# Editing a minibinder against the UPF0102 protein KDI43_07325

How can a small helical protein grip a surface that mixes greasy side chains, charged groups and exposed backbone? It must cover the nonpolar parts without stranding polar groups that were content in water. That was the problem posed by the UPF0102 protein KDI43_07325, from a Gammaproteobacteria bacterium.

Target sequence: MIYPREKGDEAEEQALKHLLAQGMRVVERNFYSHRGEIDLVMLDADSLVFVEVRSRNNGSFGSAAESVTWKKQLRVVQAAKHFLQVRTQWANYPCRFDVIAITGKQGEKVDWIKDAFQPIH

Starting 65-residue binder: SIAEELEEMYKIAEAYGAEEAAKRVKELIEELEEKGEKDPELKEKVRRFRFPAKVMAEILEERAQ

Computed backbone of the complex, before any changes:
Amino acid sequence: MIYPREKGDEAEEQALKHLLAQGMRVVERNFYSHRGEIDLVMLDADSLVFVEVRSRNNGSFGSAAESVTWKKQLRVVQAAKHFLQVRTQWANYPCRFDVIAITGKQGEKVDWIKDAFQPIH
Amino acid sequence: SIAEELEEMYKIAEAYGAEEAAKRVKELIEELEEKGEKDPELKEKVRRFRFPAKVMAEILEERAQ
């Protein structure tokens, strides 16, 4: 199904290719809950990684963490909470939240920020 | 303290039934005793368990209602 991810499909693919090249494995793509969504859930060695993919046409920001709003961070965290509640086999894993920013018309610049934000609550 | 936090995480993981997580947290308690709470690698490991432990605790609270 192409919907609802049409806008970010190329950026998500670029992010996925980058993470696979780093040796990470895919756990799940495009997890949805009523409170938010997670673009990619990856496994990096023994750590479960919740990835927010950002797409920008002009790289006019200081860091990927600054480009993810506080409200968006909350929604990603709430979606991750639901992920662990319904995918209980993953509740045993340490977790982190990463951001990948894809910049440029053809996704030519990749900024990967590990541990880009922490759950506040 | 980190020691108190890890002991709470252990209790939560046990109550939830997350046997592997409880084992991993117990290993971190042992690392704390050997390396001390200022070790940066230990701090990172502890930090990564905070979120899943919080989720388990919230689920246990909801079940108690």

The binder's third helix made most of the starting contacts, reaching a target helix that carried K81 and L84, a strand around C95, and loop residues including P94 and D115. All structures and binding outcomes here were computed, and none was measured. Each trial edited the parent sequence, meaning the best design up to that point, and was compared with it.

## Trial 1: F49L

The binder's F49, in helix 3, rested on the target's P94. With leucine in its place, computed binding went up, and F49L entered the parent sequence. L49 kept the same partner, so the contacts did not explain the gain, though a smaller aliphatic side chain may have fitted the proline ring more comfortably.

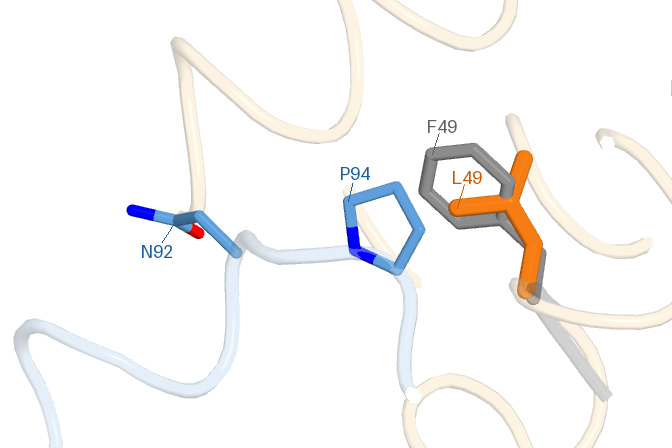
F49L near target N92 and P94, with the old side chain gray, the new one orange and target residues blue. Each close-up shows one of several predicted models, with close polar atoms joined by dashes; the text follows the consensus of the predictions, so the two can differ.

## Trial 2: K54Y and I59K

Further along binder helix 3, K54 lay against the target's H121 and I59 against its Q85. Changing both gave a poorer predicted binder, which was set aside. Y54 still met H121, but K59 found no consistent partner. Losing the isoleucine contact may have mattered, although the paired edits could not be judged separately.

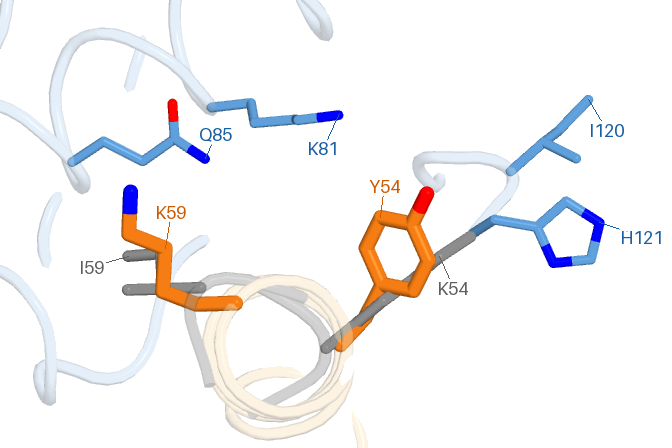
K54Y and I59K with target K81, Q85, I120 and H121.

## Trial 3: P52R

The binder's P52 sat within helix 3, against the target's C95. Arginine there sent computed binding sharply down, and the edit was dropped. The variant could not be placed reliably on the target. A long, charged side chain probably suited this close approach much less than a compact, nonpolar ring.

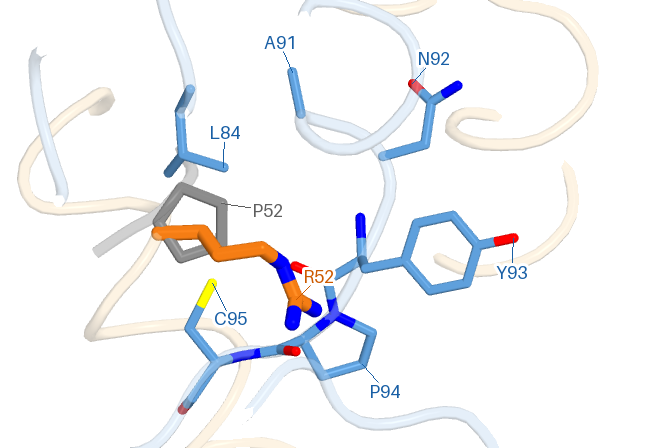
P52R, overlaid on the parent's pose, with target L84, A91, N92, Y93, P94 and C95.

## Trial 4: A18L

A18, in the loop between the binder's first two helices, only grazed the target's N92. The leucine variant was a poorer predicted binder and was not kept. L18 made no lasting contact. Binder L49 reached N92, but binder R24 lost its hydrogen bond to that residue's backbone, and binder F51 left target C95. The extra bulk may have shifted the binder's seating.

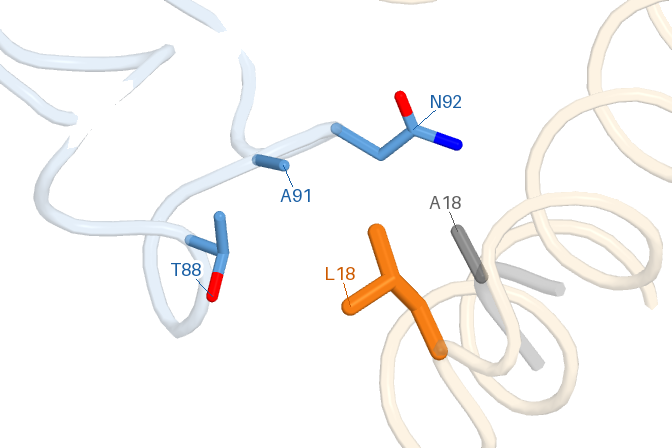
A18L beside target T88, A91 and N92.

## Trial 5: K54E

This edit reversed the charge of binder K54, the neighbor of target H121. Computed binding was essentially unchanged, so the parent sequence stayed. E54 had no regular partner, while binder M56 picked up target A91. The lysine's contact apparently contributed little, or the new one offset its loss.

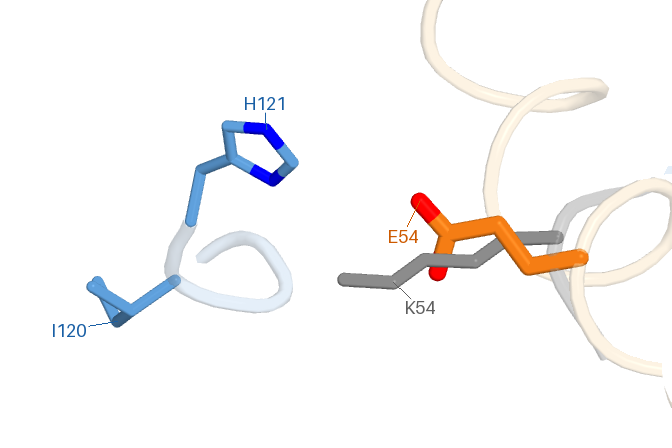
K54E with target I120 and H121.

## Trial 6: E58V

In binder helix 3, E58 formed a salt bridge with the target's K81. Valine made a far poorer predicted binder and was rejected. No dependable arrangement of the complex emerged. Valine cannot pair with a lysine's charge and is also less favorable in helices than glutamate, so either effect could have contributed.

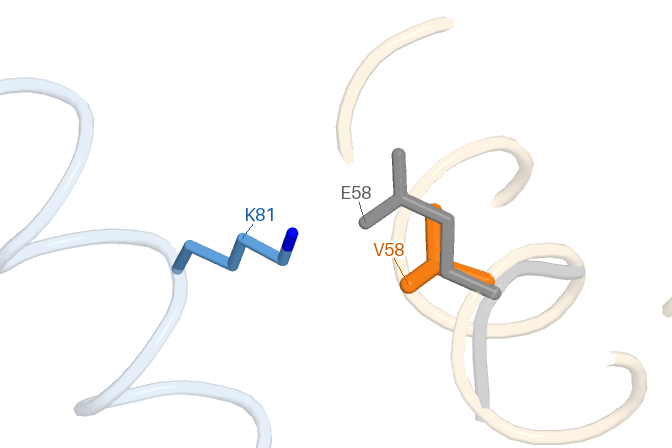
E58V, overlaid on the parent's pose, with target K81.

## Trial 7: R47A

The helix 3 residue R47 leaned on the target's Q118 in the parent's model. Trimming it to alanine left computed binding about level, and the edit was not adopted. A47 only brushed Q118, suggesting that this contact was dispensable in that design.

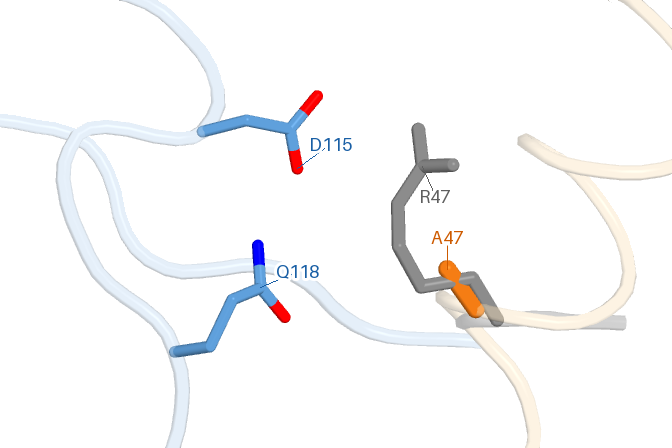
R47A near target D115 and Q118.

## Trial 8: R48H

The binder's R48 lay across target P94, C95 and R96, with a backbone-to-backbone hydrogen bond to C95. It formed a salt bridge with target D115, but also brought its positive charge close to R96. Histidine gave a better predicted binder, and R48H joined the parent sequence.

H48 kept the backbone bond, nestled against C95, R96 and D115, and hydrogen-bonded to D115. Being mostly neutral, histidine plausibly satisfied the aspartate without repelling the adjacent arginine.

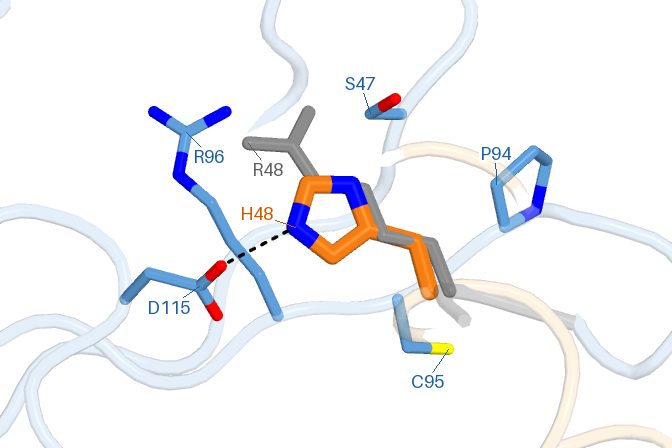
R48H among target S47, P94, C95, R96 and D115.

## Trial 9: Y16F

Y16, in binder helix 1, touched the target's A91. Removing its hydroxyl raised computed binding, and Y16F was carried forward. F16 met the same alanine, so no new contact accounted for the change. A purely nonpolar ring may have been easier to bury beside a methyl group.

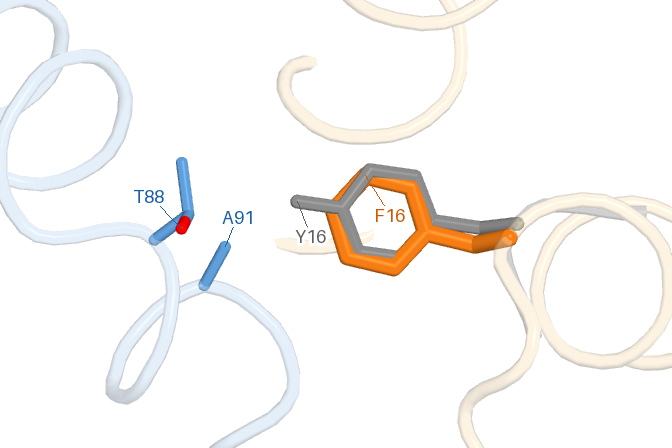
Y16F beside target T88 and A91.

## Trial 10: F16D

Next, the binder's new phenylalanine, resting on target A91, became aspartate. Computed binding fell steeply, and F16 stayed. D16 made no stable contact, binder A18 lost target N92, and binder R24 lost both N92 and P94. New contacts from binder H48 to P94 and binder P52 to A91 did not compensate. The aromatic ring had probably helped seat this part of the binder, which a small charged group could not do.

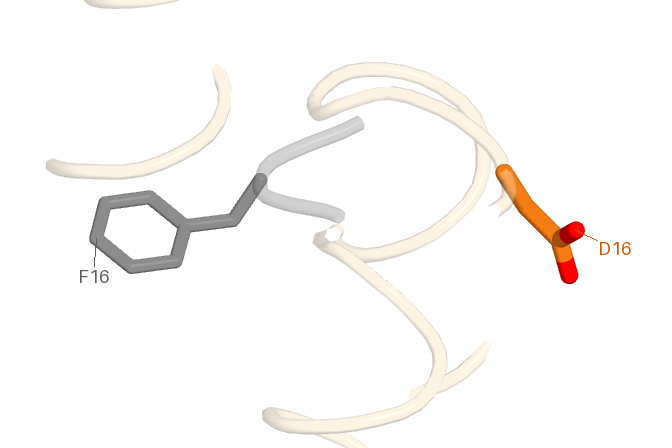
F16D, with the earlier binder overlaid on the new pose and no target residue near enough to draw.

## Trial 11: A18S and K54D

The binder's loop residue A18 now lay against target N92, while its K54 touched target H121 and hydrogen-bonded to that residue's backbone. The double variant was a much poorer predicted binder and was discarded. Its position on the target was uncertain. Glutamate had been tolerated at position 54, so negative charge alone seemed an unlikely cause. Aspartate's low helix propensity or a polar serine in the loop might have been responsible.

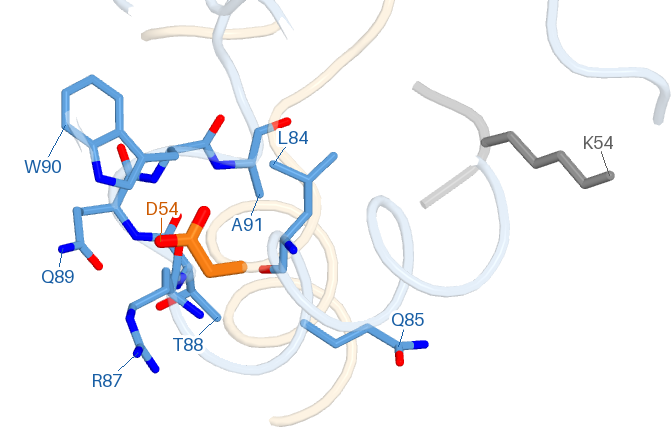
K54D, overlaid on the parent's pose, with target L84, Q85, R87, T88, Q89, W90 and A91.

## Trial 12: R24L and F51I

R24, in binder helix 2, hydrogen-bonded to the backbone of target N92 and touched P94. F51, in helix 3, filled a largely hydrophobic patch formed by target V77, A80, K81, L84, C95, F97 and P119. Together the edits drove computed binding far down, and the parent sequence was retained.

L24 could not make the hydrogen bond and scarcely reached P94. I51 held only C95, F97 and P119, and binder I59 lost target Q85. Both edited sites gave up contacts, so neither could be singled out.

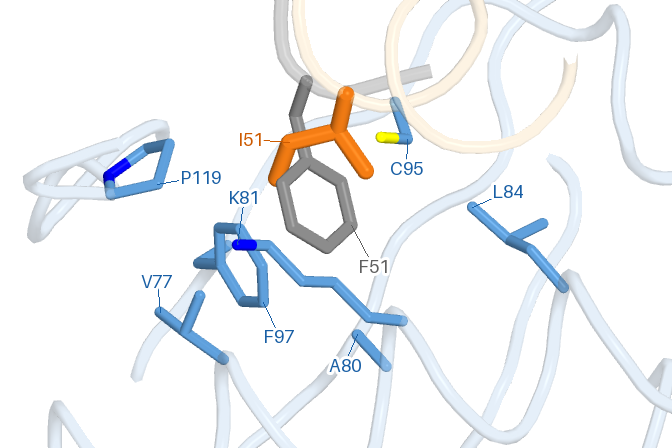
F51I with target V77, A80, K81, L84, C95, F97 and P119.

## Trial 13: R47V

In the current parent, binder R47 formed a salt bridge with target D115 as well as touching Q118. Computed binding went down with valine, so arginine remained. V47 lost the bridge and hardly met Q118. Since alanine had been tolerated, valine's branching may have strained the helix, or the bridge may have mattered more in this later parent.

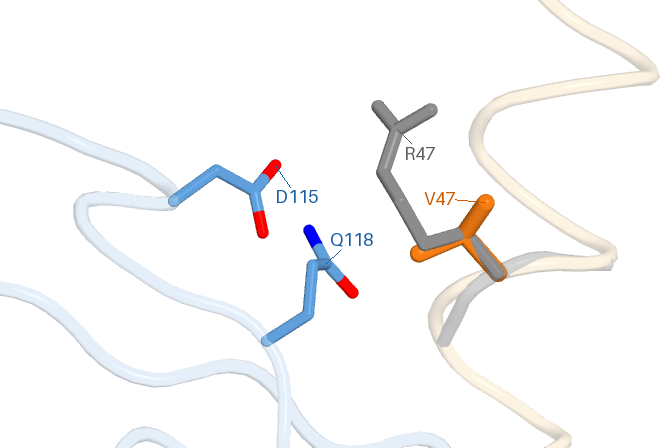
R47V near target D115 and Q118.

## Trial 14: H48Q

Glutamine replaced the binder histidine that contacted target C95, R96 and D115. The result was a far poorer predicted binder, and H48 was kept. Q48 preserved the backbone bond to C95, touched target P94 and hydrogen-bonded to target S47, but left R96 and D115. Binder F16, A18 and R24 also lost contacts with the target's A91–P94 stretch. Neutrality evidently was not enough, and the ring's shape probably mattered too.

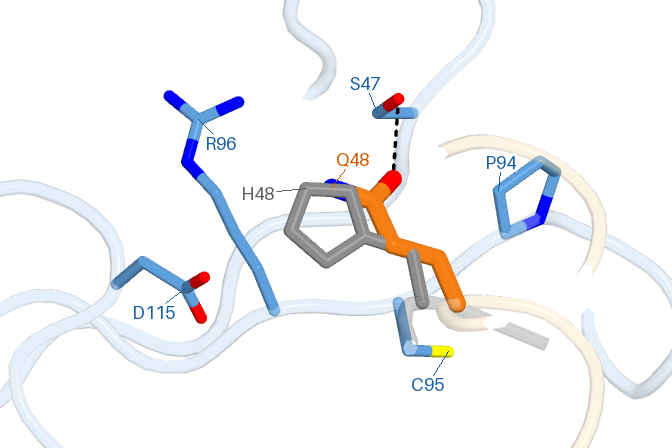
H48Q among target S47, P94, C95, R96 and D115.

## Trial 15: E20I and F51I

E20, in binder helix 2, had no persistent target partner, while binder F51 still occupied the patch between target V77 and P119. With isoleucine at both positions, computed binding went up, and both edits entered the parent sequence.

I20 lay against target N92 and Y93, and the backbones of binder residues 19 to 21 hydrogen-bonded to N92. I51 met target K81, C95, F97 and P119. Meanwhile, binder F16 left target A91, binder P52 left Y93, and binder R24 lost its bond to N92. Closer seating of helix 2 may have outweighed these losses, but neither edit was tested alone. The contrast with trial 12 showed that the outcome with I51 depended on its companion edit.

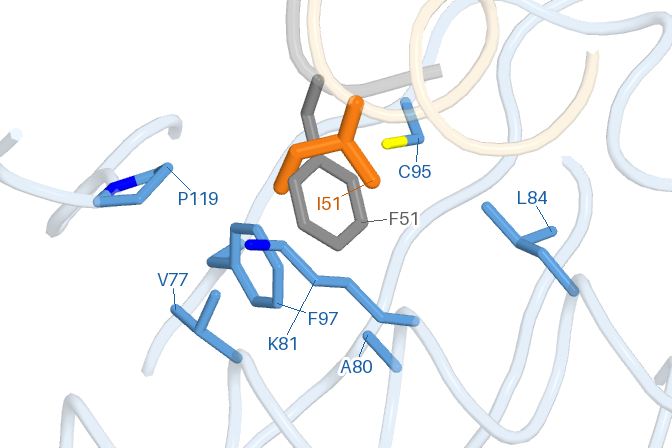
F51I against target V77, A80, K81, L84, C95, F97 and P119.

## Trial 16: P52E

Binder P52 was now tucked against target A91, P94 and C95. Glutamate lowered computed binding greatly and was not retained. As with arginine, no trustworthy complex was obtained. With both charges disfavored, the position seemed to need a compact nonpolar residue, or perhaps proline's particular effect on the helix.

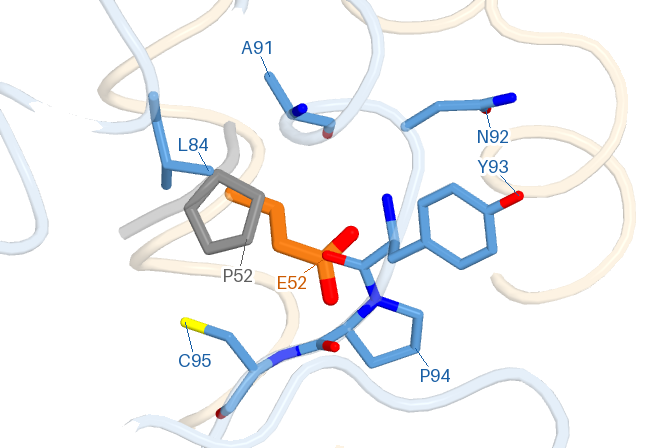
P52E, overlaid on the parent's pose, with target L84, A91, N92, Y93, P94 and C95.

## Trial 17: H48K

Binder H48, still hydrogen-bonded to target C95 and D115 and lying against R96, became lysine. This was a much poorer predicted binder, so the parent sequence stood. The variant had no well-defined placement. Lysine restored positive charge near R96 and, like glutamine, lacked the flat nitrogen-rich group that histidine and arginine may have used to lie along this strand.

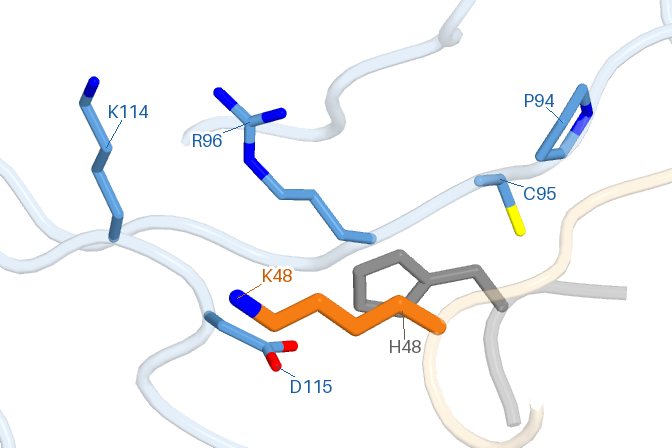
H48K, overlaid on the parent's pose, with target P94, C95, R96, K114 and D115.

## What the predictions favored for this target

The best design combined Y16F, E20I, R48H, F49L and F51I. It was a far better predicted binder than the start, with a confidently modelled interface.

Final sequence: SIAEELEEMYKIAEAFGAEIAAKRVKELIEELEEKGEKDPELKEKVRHLRIPAKVMAEILEERAQ

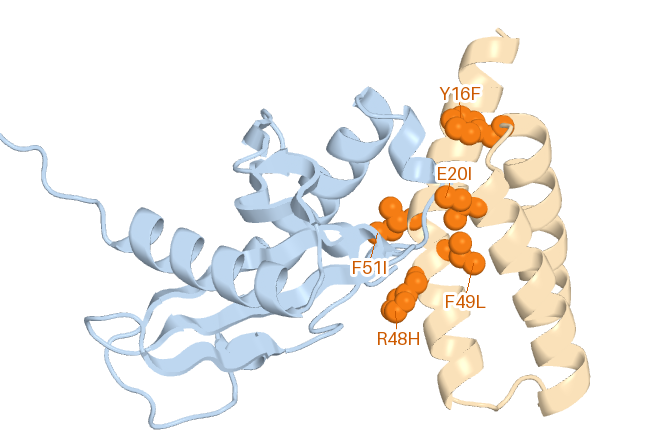
The final complex, with the target pale blue, the binder pale orange and side chains that differ from the start as orange spheres.

Along the target's P94–R96 segment, the predictions favored histidine at binder position 48, bridging to D115, with leucine at 49 and proline at 52. Position 51 addressed the patch around target F97 and P119 with a hydrophobic side chain, either phenylalanine or, alongside I20, isoleucine.

Around target N92, the favored arrangement combined hydrogen bonds from the start of binder helix 2 with a small A18, a nonpolar I20 and R24 reaching target P94. Phenylalanine was preferred at binder position 16, even though its direct contact had gone by the end. Glutamate was favored over valine at 58, where it first paired with target K81 and finally hydrogen-bonded to Q85.

Binder positions 47 and 54 tolerated some substitutions. The predictions argued against charge at 52, aspartate at 16, leucine at 18, glutamine or lysine at 48, and valine at 47 or 58.